The target is an archaeal protein containing a polymerase nucleotidyl transferase domain. The binding site spans helices, strands and loops, with an acidic patch beside nonpolar surfaces.

Target sequence: MKSKKSVETDIIKKQVNKILQDLGTSAQKIILFGSRARKDFTPLSDYDVLIITEKPFEINKKMSISKNIRQYLAHLGLDVDVTIKSVNEVNILKDKPGSIVRNALKEGIAL

The starting design, a 73-residue minibinder: NRYLYKFKDPRDIYRYAQQVATTVEQYRLAKQIYYTYRELRREERAGGAGSRARRRALRRRLRALRRELAAAI

Computed backbone of the complex, before any changes:
């Protein structure tokens, strides 16, 4: 069965990429996970998004990027939760039971 | 985690927790803080005597969630 993507997830992908580009960076991959990916959501459910970046960012930068992304998408009526992990962090966490990265990679949808 | 107590704005606690979370449980805790804060803000904007007990309960919940998060990360 083909992966199902929505108008909302296309908007999320475009705005995440735009915001990262404006900050002089990019995403290696953008993964939707959580209830929207599992298809057990309500209309009030948020979108859980893992952004995988090639280089690491310090925590204050991650907080700033995620705040900017959330604010822009909120203006479009989308409630989006963003967590940012580098490729190195993903490589460490992807095989750990209970990790959010492993969970996102198993249940998530690449945008 | 003493770093969490530097944040006065619950939004910063949530933003921090969401980025440092490595487990599903830690990520869910961060969300609970966010939703509890949003509910508290809604009650504060509504105001009035009828919401004072609800605001107090929400503030207690936020404090408890912050302690739980600090122990988890």
């Amino acid at each position: 069965m083909k992966s199902k993507k929505s108008v909302e997830t296309d908007i999320i992908k475009k705005q995440v990429n735009k915001i990262l580009q404006d900050l002089g960076t990019s995403a290696q991959k953008i993964i939707l996970f959580g209830s929207r990916a599992r298809k057990d959501f309500t209309p009030l459910s948020d979108y859980d998004v893992l952004i995988i970046t090639e280089k690491p960012f310090e925590i204050n930068k991650k907080m700033s990027i995620s705040k900017n992304i959330r604010q822009y998408l909120a203006h479009l009526g989308l409630d989006v939760d963003v967590t940012i992990k580098s490729v190195n962090e993903v490589n460490i966490l992807k095989d750990k039971p209970g990790s959010i990265v492993r969970n996102a990679l198993k249940e998530g949808i690449a945008l | 985690n003493r770093y969490l107590y530097k944040f006065k704005d619950p939004r910063d606690i949530y933003r921090y927790a969401q980025q440092v979370a490595t487990t599903v449980e830690q990520y869910r805790l961060a969300k609970q803080i966010y939703y509890t804060y949003r509910e508290l803000r809604r009650e504060e904007r509504a105001g009035g005597a009828g919401s004072r007990a609800r605001r107090r309960a929400l503030r207690r919940r936020l404090r408890a969630l912050r302690r739980e998060l600090a122990a988890a990360i």

Every structure and outcome described here comes from computational prediction, and none has been measured. Replacements are always in the binder, and each variant is made from and compared with the best design so far.

Tyr27, in the binder's third helix, rests against target Phe33, Asp48, Thr83 and Ile100 and hydrogen-bonds to Asp48. Does changing Tyr27 to Lys make a better or a worse binder?

Result: Neither; it is predicted to stay comparable and is not kept. Lysine forms salt bridges with target Asp48 and Asp81 but leaves Thr83, and binder Gln18 and Val24 each lose a contact. The added charge attraction may just offset those losses.

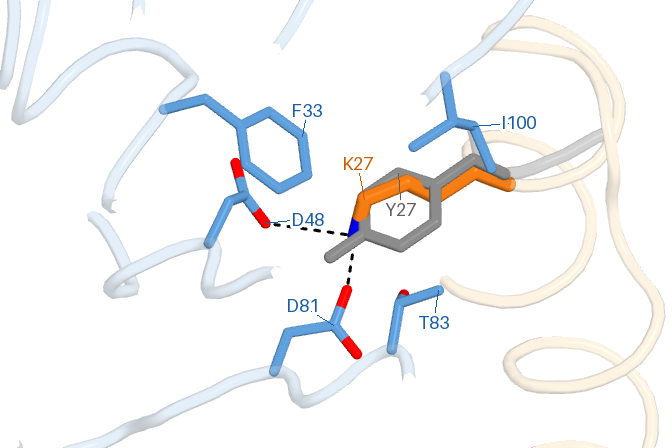
Tyr27 to Lys near target Phe33, Asp48, Asp81 and Ile100, with the old side chain gray, the new one orange and target residues blue. Here and below, any dashes link polar atoms that lie close in one sampled model; the discussion ignores those that don't recur across predictions.

Loop residue Phe7 touches target Met63, and Tyr16 in the second helix covers target Ile59 and Met63. Val24, in the third helix, meets target Gly98, Ile100 and Asn103. Do Phe7 to Tyr, Tyr16 to Asn and Val24 to Leu together give better predicted affinity?

Result: No, predicted affinity is far poorer. Leu24 preserves valine's contacts, but Tyr7 has no stable partner and Asn16 no longer reaches Ile59. Thinner coverage of the nonpolar patch is a plausible cause, though no replacement is tested alone.

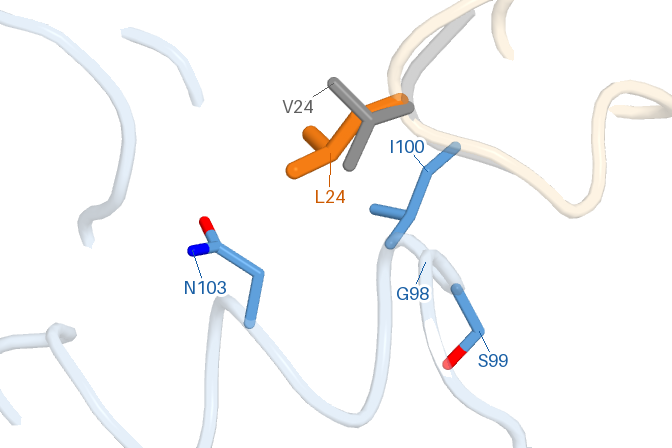
Val24 to Leu beside target Gly98, Ser99, Ile100 and Asn103.

Arg15, in the second helix, lies against target Met63 and Lys67. Val24 makes a backbone hydrogen bond with target Gly98, and third-helix Lys31 pairs with target Asp46, Asp48 and Asp81. Could Arg15 to Val, Val24 to Asp and Lys31 to Met boost predicted binding?

Result: No, they are predicted to reduce it greatly, and the modelled binder shifts position. Val15 keeps only Met63, Asp24 turns to target Lys96, and Met31 lands on Gly98. Neutral methionine cannot form salt bridges and aspartate suits Ile100 poorly, so either could contribute.

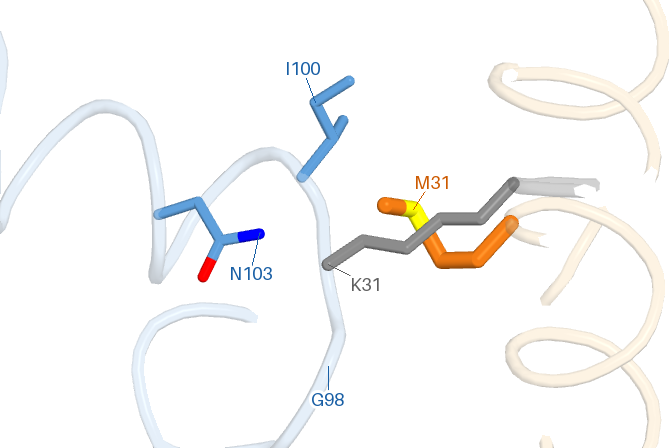
Lys31 to Met near target Gly98, Ile100 and Asn103, with the earlier binder superimposed on the variant.

Gln19, in the second helix, nestles against target Ile59, Lys62 and Met63 and hydrogen-bonds with Val82, Ile84 and Lys85. Would Gln19 to Trp make the binder better?

Result: Probably not; it looks far worse, and the prediction finds no reliable placement for the binder. Glutamine's slim amide can both donate and accept hydrogen bonds with the target backbone. A bulky indole probably cannot fit the same space or reproduce that pattern.

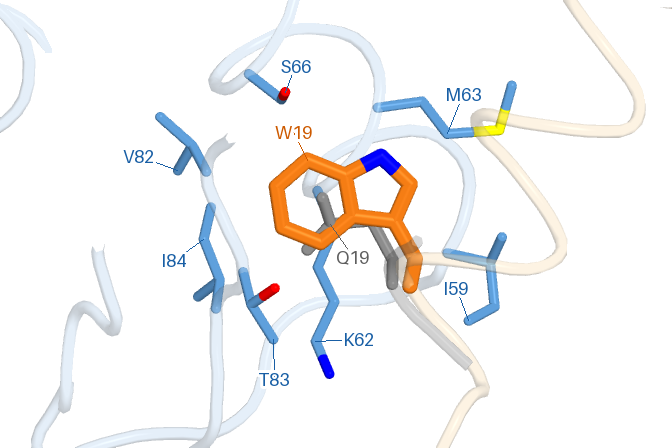
Gln19 to Trp among target Ile59, Lys62, Met63, Val82 and Ile84.

Tyr34, in the third helix, only grazes target Asp79. Is the binder better or worse after changing Tyr34 to Arg?

Result: It is predicted to be better, and becomes the best design so far. Arginine forms salt bridges with target Asp46, Asp79 and Asp81. That attraction apparently outweighs the nearby positive charge of target Arg70 and the loss of binder Tyr14's contacts with Arg70 and Asp81.

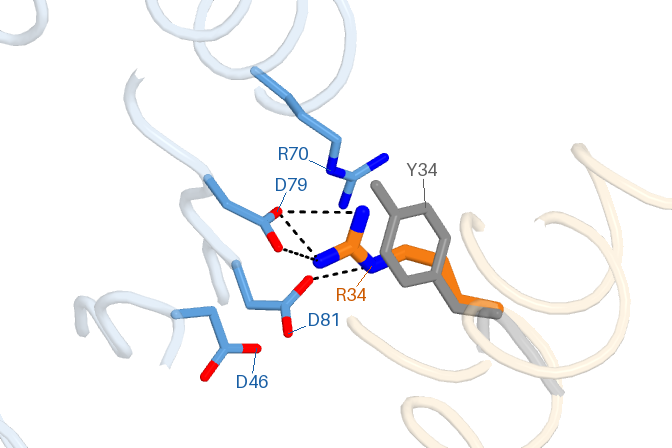
Tyr34 to Arg among target Asp46, Arg70, Asp79 and Asp81.

Second-helix Tyr14 now just brushes target Arg70, loop residue Thr23 skims target Gly98, Ser99 and Ile100, and Arg34 holds its salt bridges. Do Tyr14 to Gln, Thr23 to Asn and Arg34 to Glu improve computed affinity?

Result: No, computed affinity is poorer. Gln14 and Glu34 both engage Arg70, while Asn23 stays peripheral. The aspartate bridges at position 34 disappear, as do binder Gln18's hydrogen bonds with target Asp81 and Thr83. These combined losses may explain the decline.

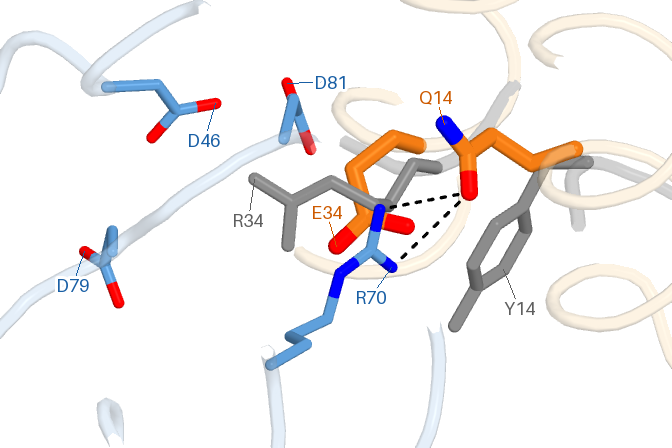
Arg34 to Glu and Tyr14 to Gln near target Asp46, Arg70, Asp79 and Asp81.

Tyr35, in the third helix, hydrogen-bonds to target Asp46. Could Tyr35 to Ile strengthen modelled binding?

Result: No, binding is expected to stay level, and tyrosine remains. Isoleucine makes no lasting target contact, which suggests that the lost hydrogen bond contributes little.

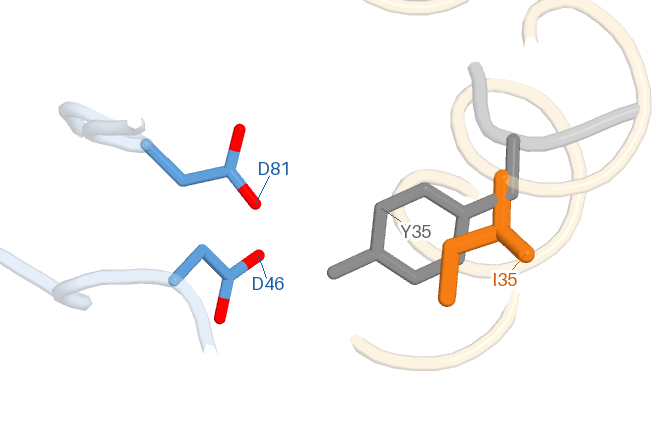
Tyr35 to Ile near target Asp46 and Asp81.

Tyr27 still sits among target Phe33, Asp48, Thr83 and Ile100. Would Tyr27 to Arg improve the binder?

Result: Probably not; the prediction looks worse. Arginine keeps Phe33 and Ile100 and forms a salt bridge with Asp48. As with lysine, contact with Thr83 is lost and Gln18 and Val24 loosen, but here no bridge to target Asp81 compensates. That may explain the difference, although the surrounding binder now also carries Arg34.

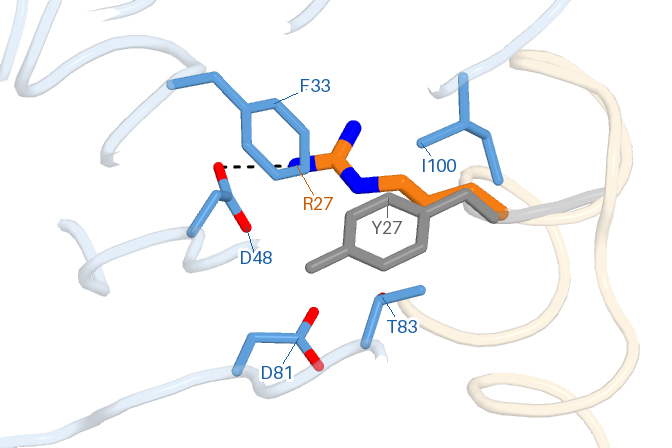
Tyr27 to Arg among target Phe33, Asp48, Asp81, Thr83 and Ile100.

Second-helix Asp12 touches target Met63, Val24 lies against target Ile100 and Asn103, and Arg34 faces the aspartates. Do Asp12 to Ala, Val24 to Leu and Arg34 to Glu yield a better or a worse binder?

Result: Neither; the variant is predicted to be comparable and is set aside. Ala12 hardly reaches Met63, Leu24 retains valine's contacts, and Glu34 sits near the like charge of target Asp81. Binder Arg15 gains a salt bridge with Asp81, perhaps making up for the missing Arg34. Glutamate here therefore does not always bring a decline.

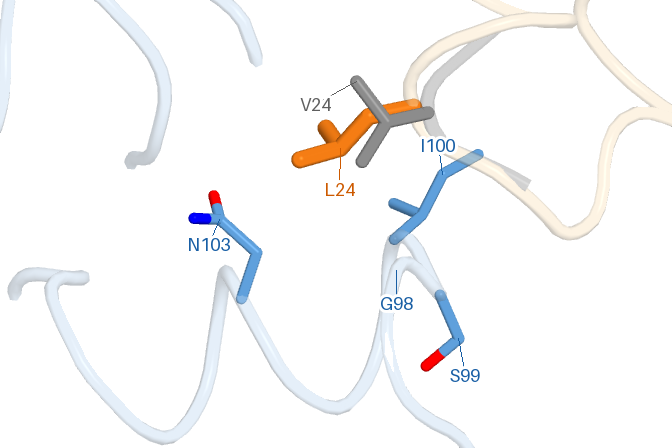
Val24 to Leu beside target Gly98, Ser99, Ile100 and Asn103.

Asp12 places a charged side chain against nonpolar target Met63. Does Asp12 to Met alone give better predicted affinity?

Result: No, predicted affinity is about equal, so aspartate stays. Methionine touches the same residue and gains no other partner, suggesting that this contact is insensitive to side-chain chemistry.

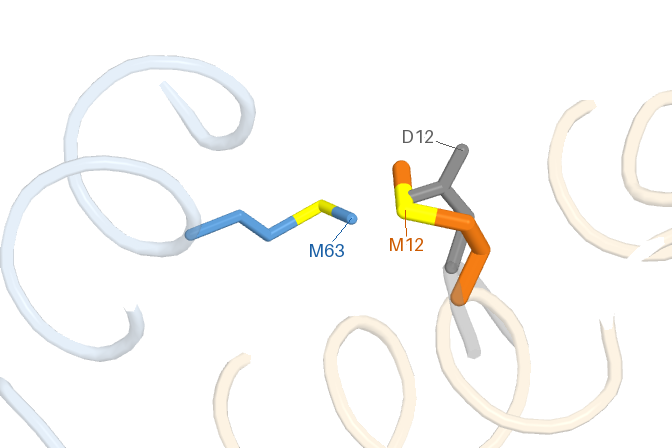
Asp12 to Met next to target Met63.

Thr22, in the loop between the second and third helices, leans on target Leu93 and shares a backbone hydrogen bond with target Ile100. Could Thr22 to His enhance predicted binding?

Result: No, it is predicted to reduce binding. Histidine keeps both interactions, and binder Tyr3 gains target Ile59. However, Arg15, Gln18 and Gln19 lose contacts with target Lys67, Thr83 and Met63, respectively. The larger ring may nudge the second helix out of place.

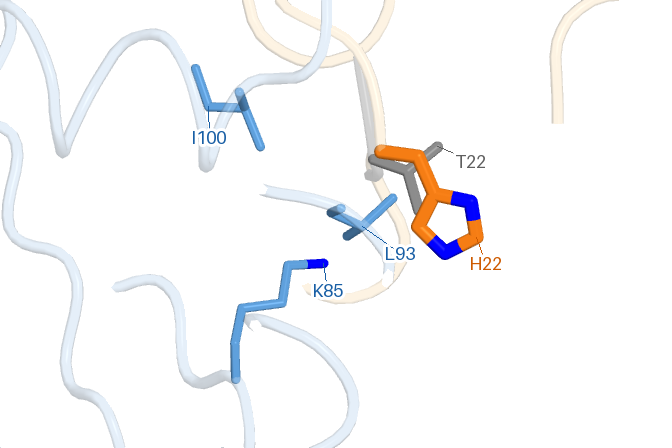
Thr22 to His near target Lys85, Leu93 and Ile100.

Along the second helix, Arg15 touches target Met63 and Lys67, close to the positive charges of Lys67 and Arg70. Gln18 hydrogen-bonds with target Arg70, Asp81 and Thr83, and Val20 touches target Ile59. Would Arg15 to Ala, Gln18 to Asn and Val20 to Glu make the binder better?

Result: Probably, yes; with its better prediction, this becomes the best design so far. Ala15 keeps Met63, Asn18 bonds to Thr83, and Glu20 still touches Ile59. Binder Tyr14 regains Arg70 and Asp81, while Arg34 trades target Asp46 for the backbone of target Val80. Less charge repulsion and a closer fit may both help, but no single replacement can be credited.

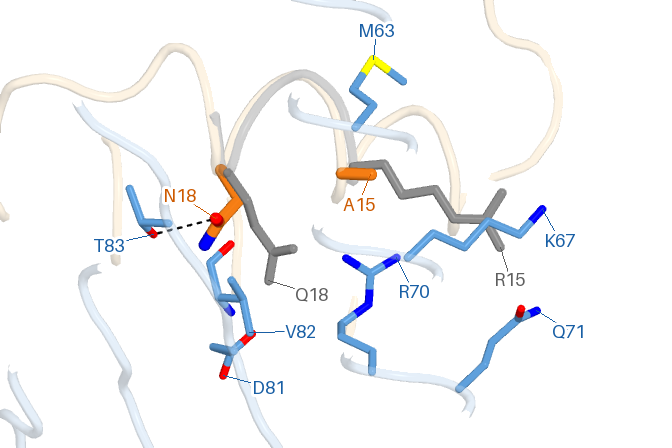
Gln18 to Asn and Arg15 to Ala near target Met63, Lys67, Arg70, Asp81 and Thr83.

Binder Glu25, in the third helix, and Gly50 and Ala70, in the fourth, have no stable target contacts. Is the binder better or worse with Glu25 to Lys, Gly50 to Ala and Ala70 to Glu?

Result: Neither; it stays comparable in the prediction, and the replacements are dropped. The new residues also fail to engage the target, which probably explains the lack of effect.

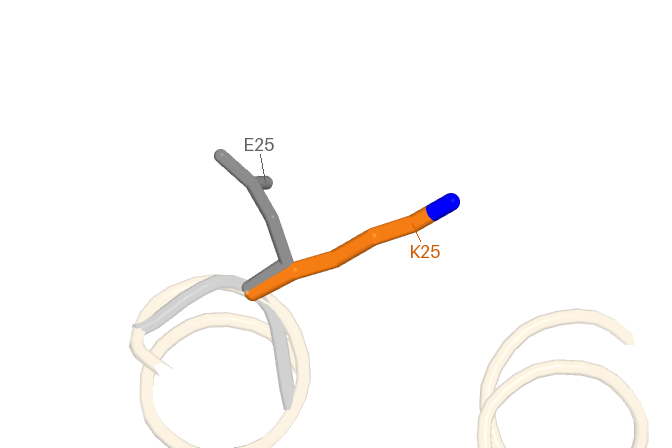
Glu25 to Lys, with no target residue close enough to draw.

Lys8, in the loop after the first helix, has no regular partner on the target. Does Lys8 to Arg raise the expected affinity?

Result: No, expected affinity is about equal, and lysine is retained. Arginine preserves the charge and likewise finds no partner.

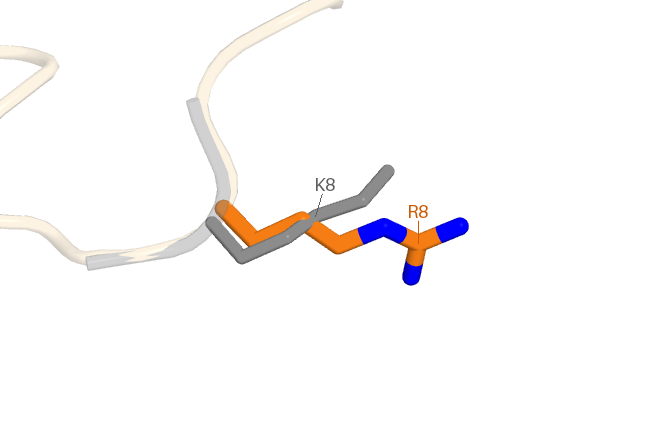
Lys8 to Arg, with no target residue near enough to show.

First-helix Lys6 makes no stable target contact, Asp12 now only grazes target Met63, and Asn18 hydrogen-bonds to target Thr83. Could Lys6 to Asn, Asp12 to Leu and Asn18 to Lys boost modelled binding?

Result: No, they are predicted to weaken it. Asn6 and Leu12 remain peripheral. Lys18 abandons Thr83 for target Ser66, Asp81 and Val82, gaining a salt bridge but approaching positive Arg70, which binder Tyr14 stops touching. Crowding and repulsion there may outweigh the gain, although Lys18 is not tested alone.

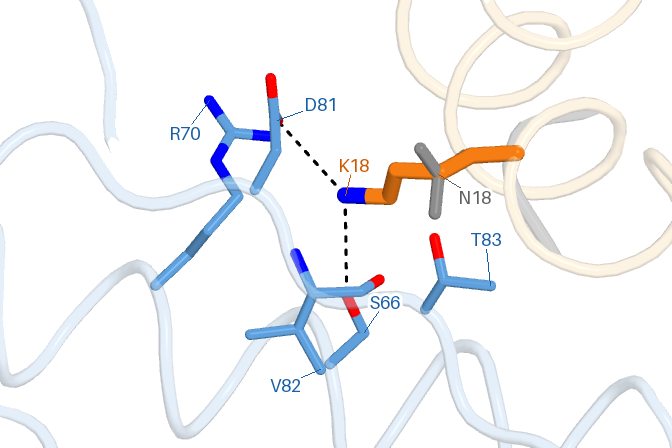
Asn18 to Lys among target Ser66, Arg70, Asp81, Val82 and Thr83.

Tyr5, in the first helix, has no persistent contact with the target. Would Tyr5 to Arg make a better binder?

Result: Probably not; predicted binding looks unchanged, and tyrosine stays. Arg5 finds no partner either, and a new hydrogen bond from binder Tyr3 to target Asn60 appears to add little.

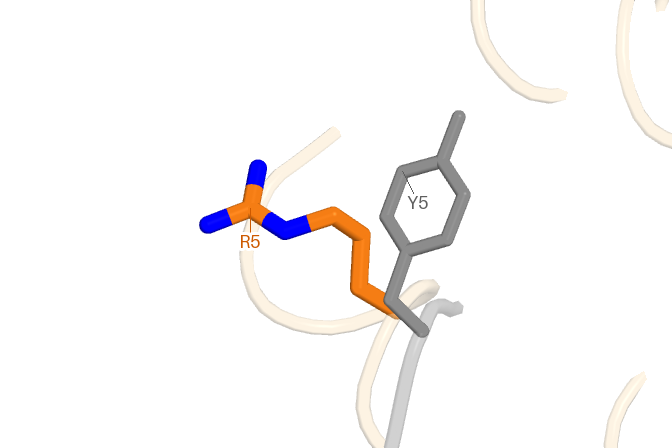
Tyr5 to Arg, with no target residue within drawing range.

The best design overall carries Tyr34 to Arg, Arg15 to Ala, Gln18 to Asn and Val20 to Glu. It is predicted to bind better than the starting design, with a confidently modelled interface.

Final sequence: NRYLYKFKDPRDIYAYANQEATTVEQYRLAKQIRYTYRELRREERAGGAGSRARRRALRRRLRALRRELAAAI

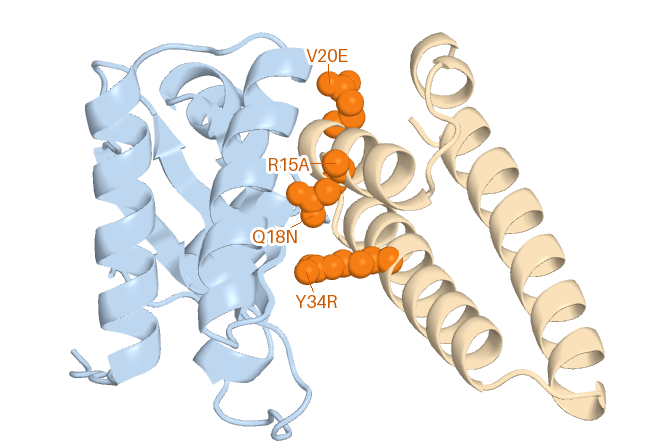
The whole final complex, with the target pale blue, the binder pale orange and side chains that differ from the start as orange spheres.

The predictions favor a binder that meets the target's acidic patch of Asp46, Asp48, Asp79 and Asp81 with positive side chains. Binder Lys31, Arg34 and Arg38 fill that role, and Arg34 is the only replacement to help on its own. Near target Lys67 and Arg70, the favored combination is small and neutral: Ala15 and Asn18, leaving room for Tyr14.

They also favor the hydrogen-bonding amide of Gln19 against the target backbone, with aromatic Phe7 and Tyr16 covering the target's Ile59 and Met63 patch. Around target Leu93, Ile100 and Phe33, the preferred binder residues are compact Thr22, a nonpolar side chain at 24, and Tyr27, which lysine matches but does not beat. Positions 12 and 35 are tolerant, and replacements away from the interface bring no predicted gain.

The predictions argue against tryptophan at 19, histidine at 22 and arginine at 27. Less certainly, since these come in combinations, they discourage lysine at 18, aspartate at 24, removing the charge at 31 and thinning the nonpolar coverage at 7 and 16.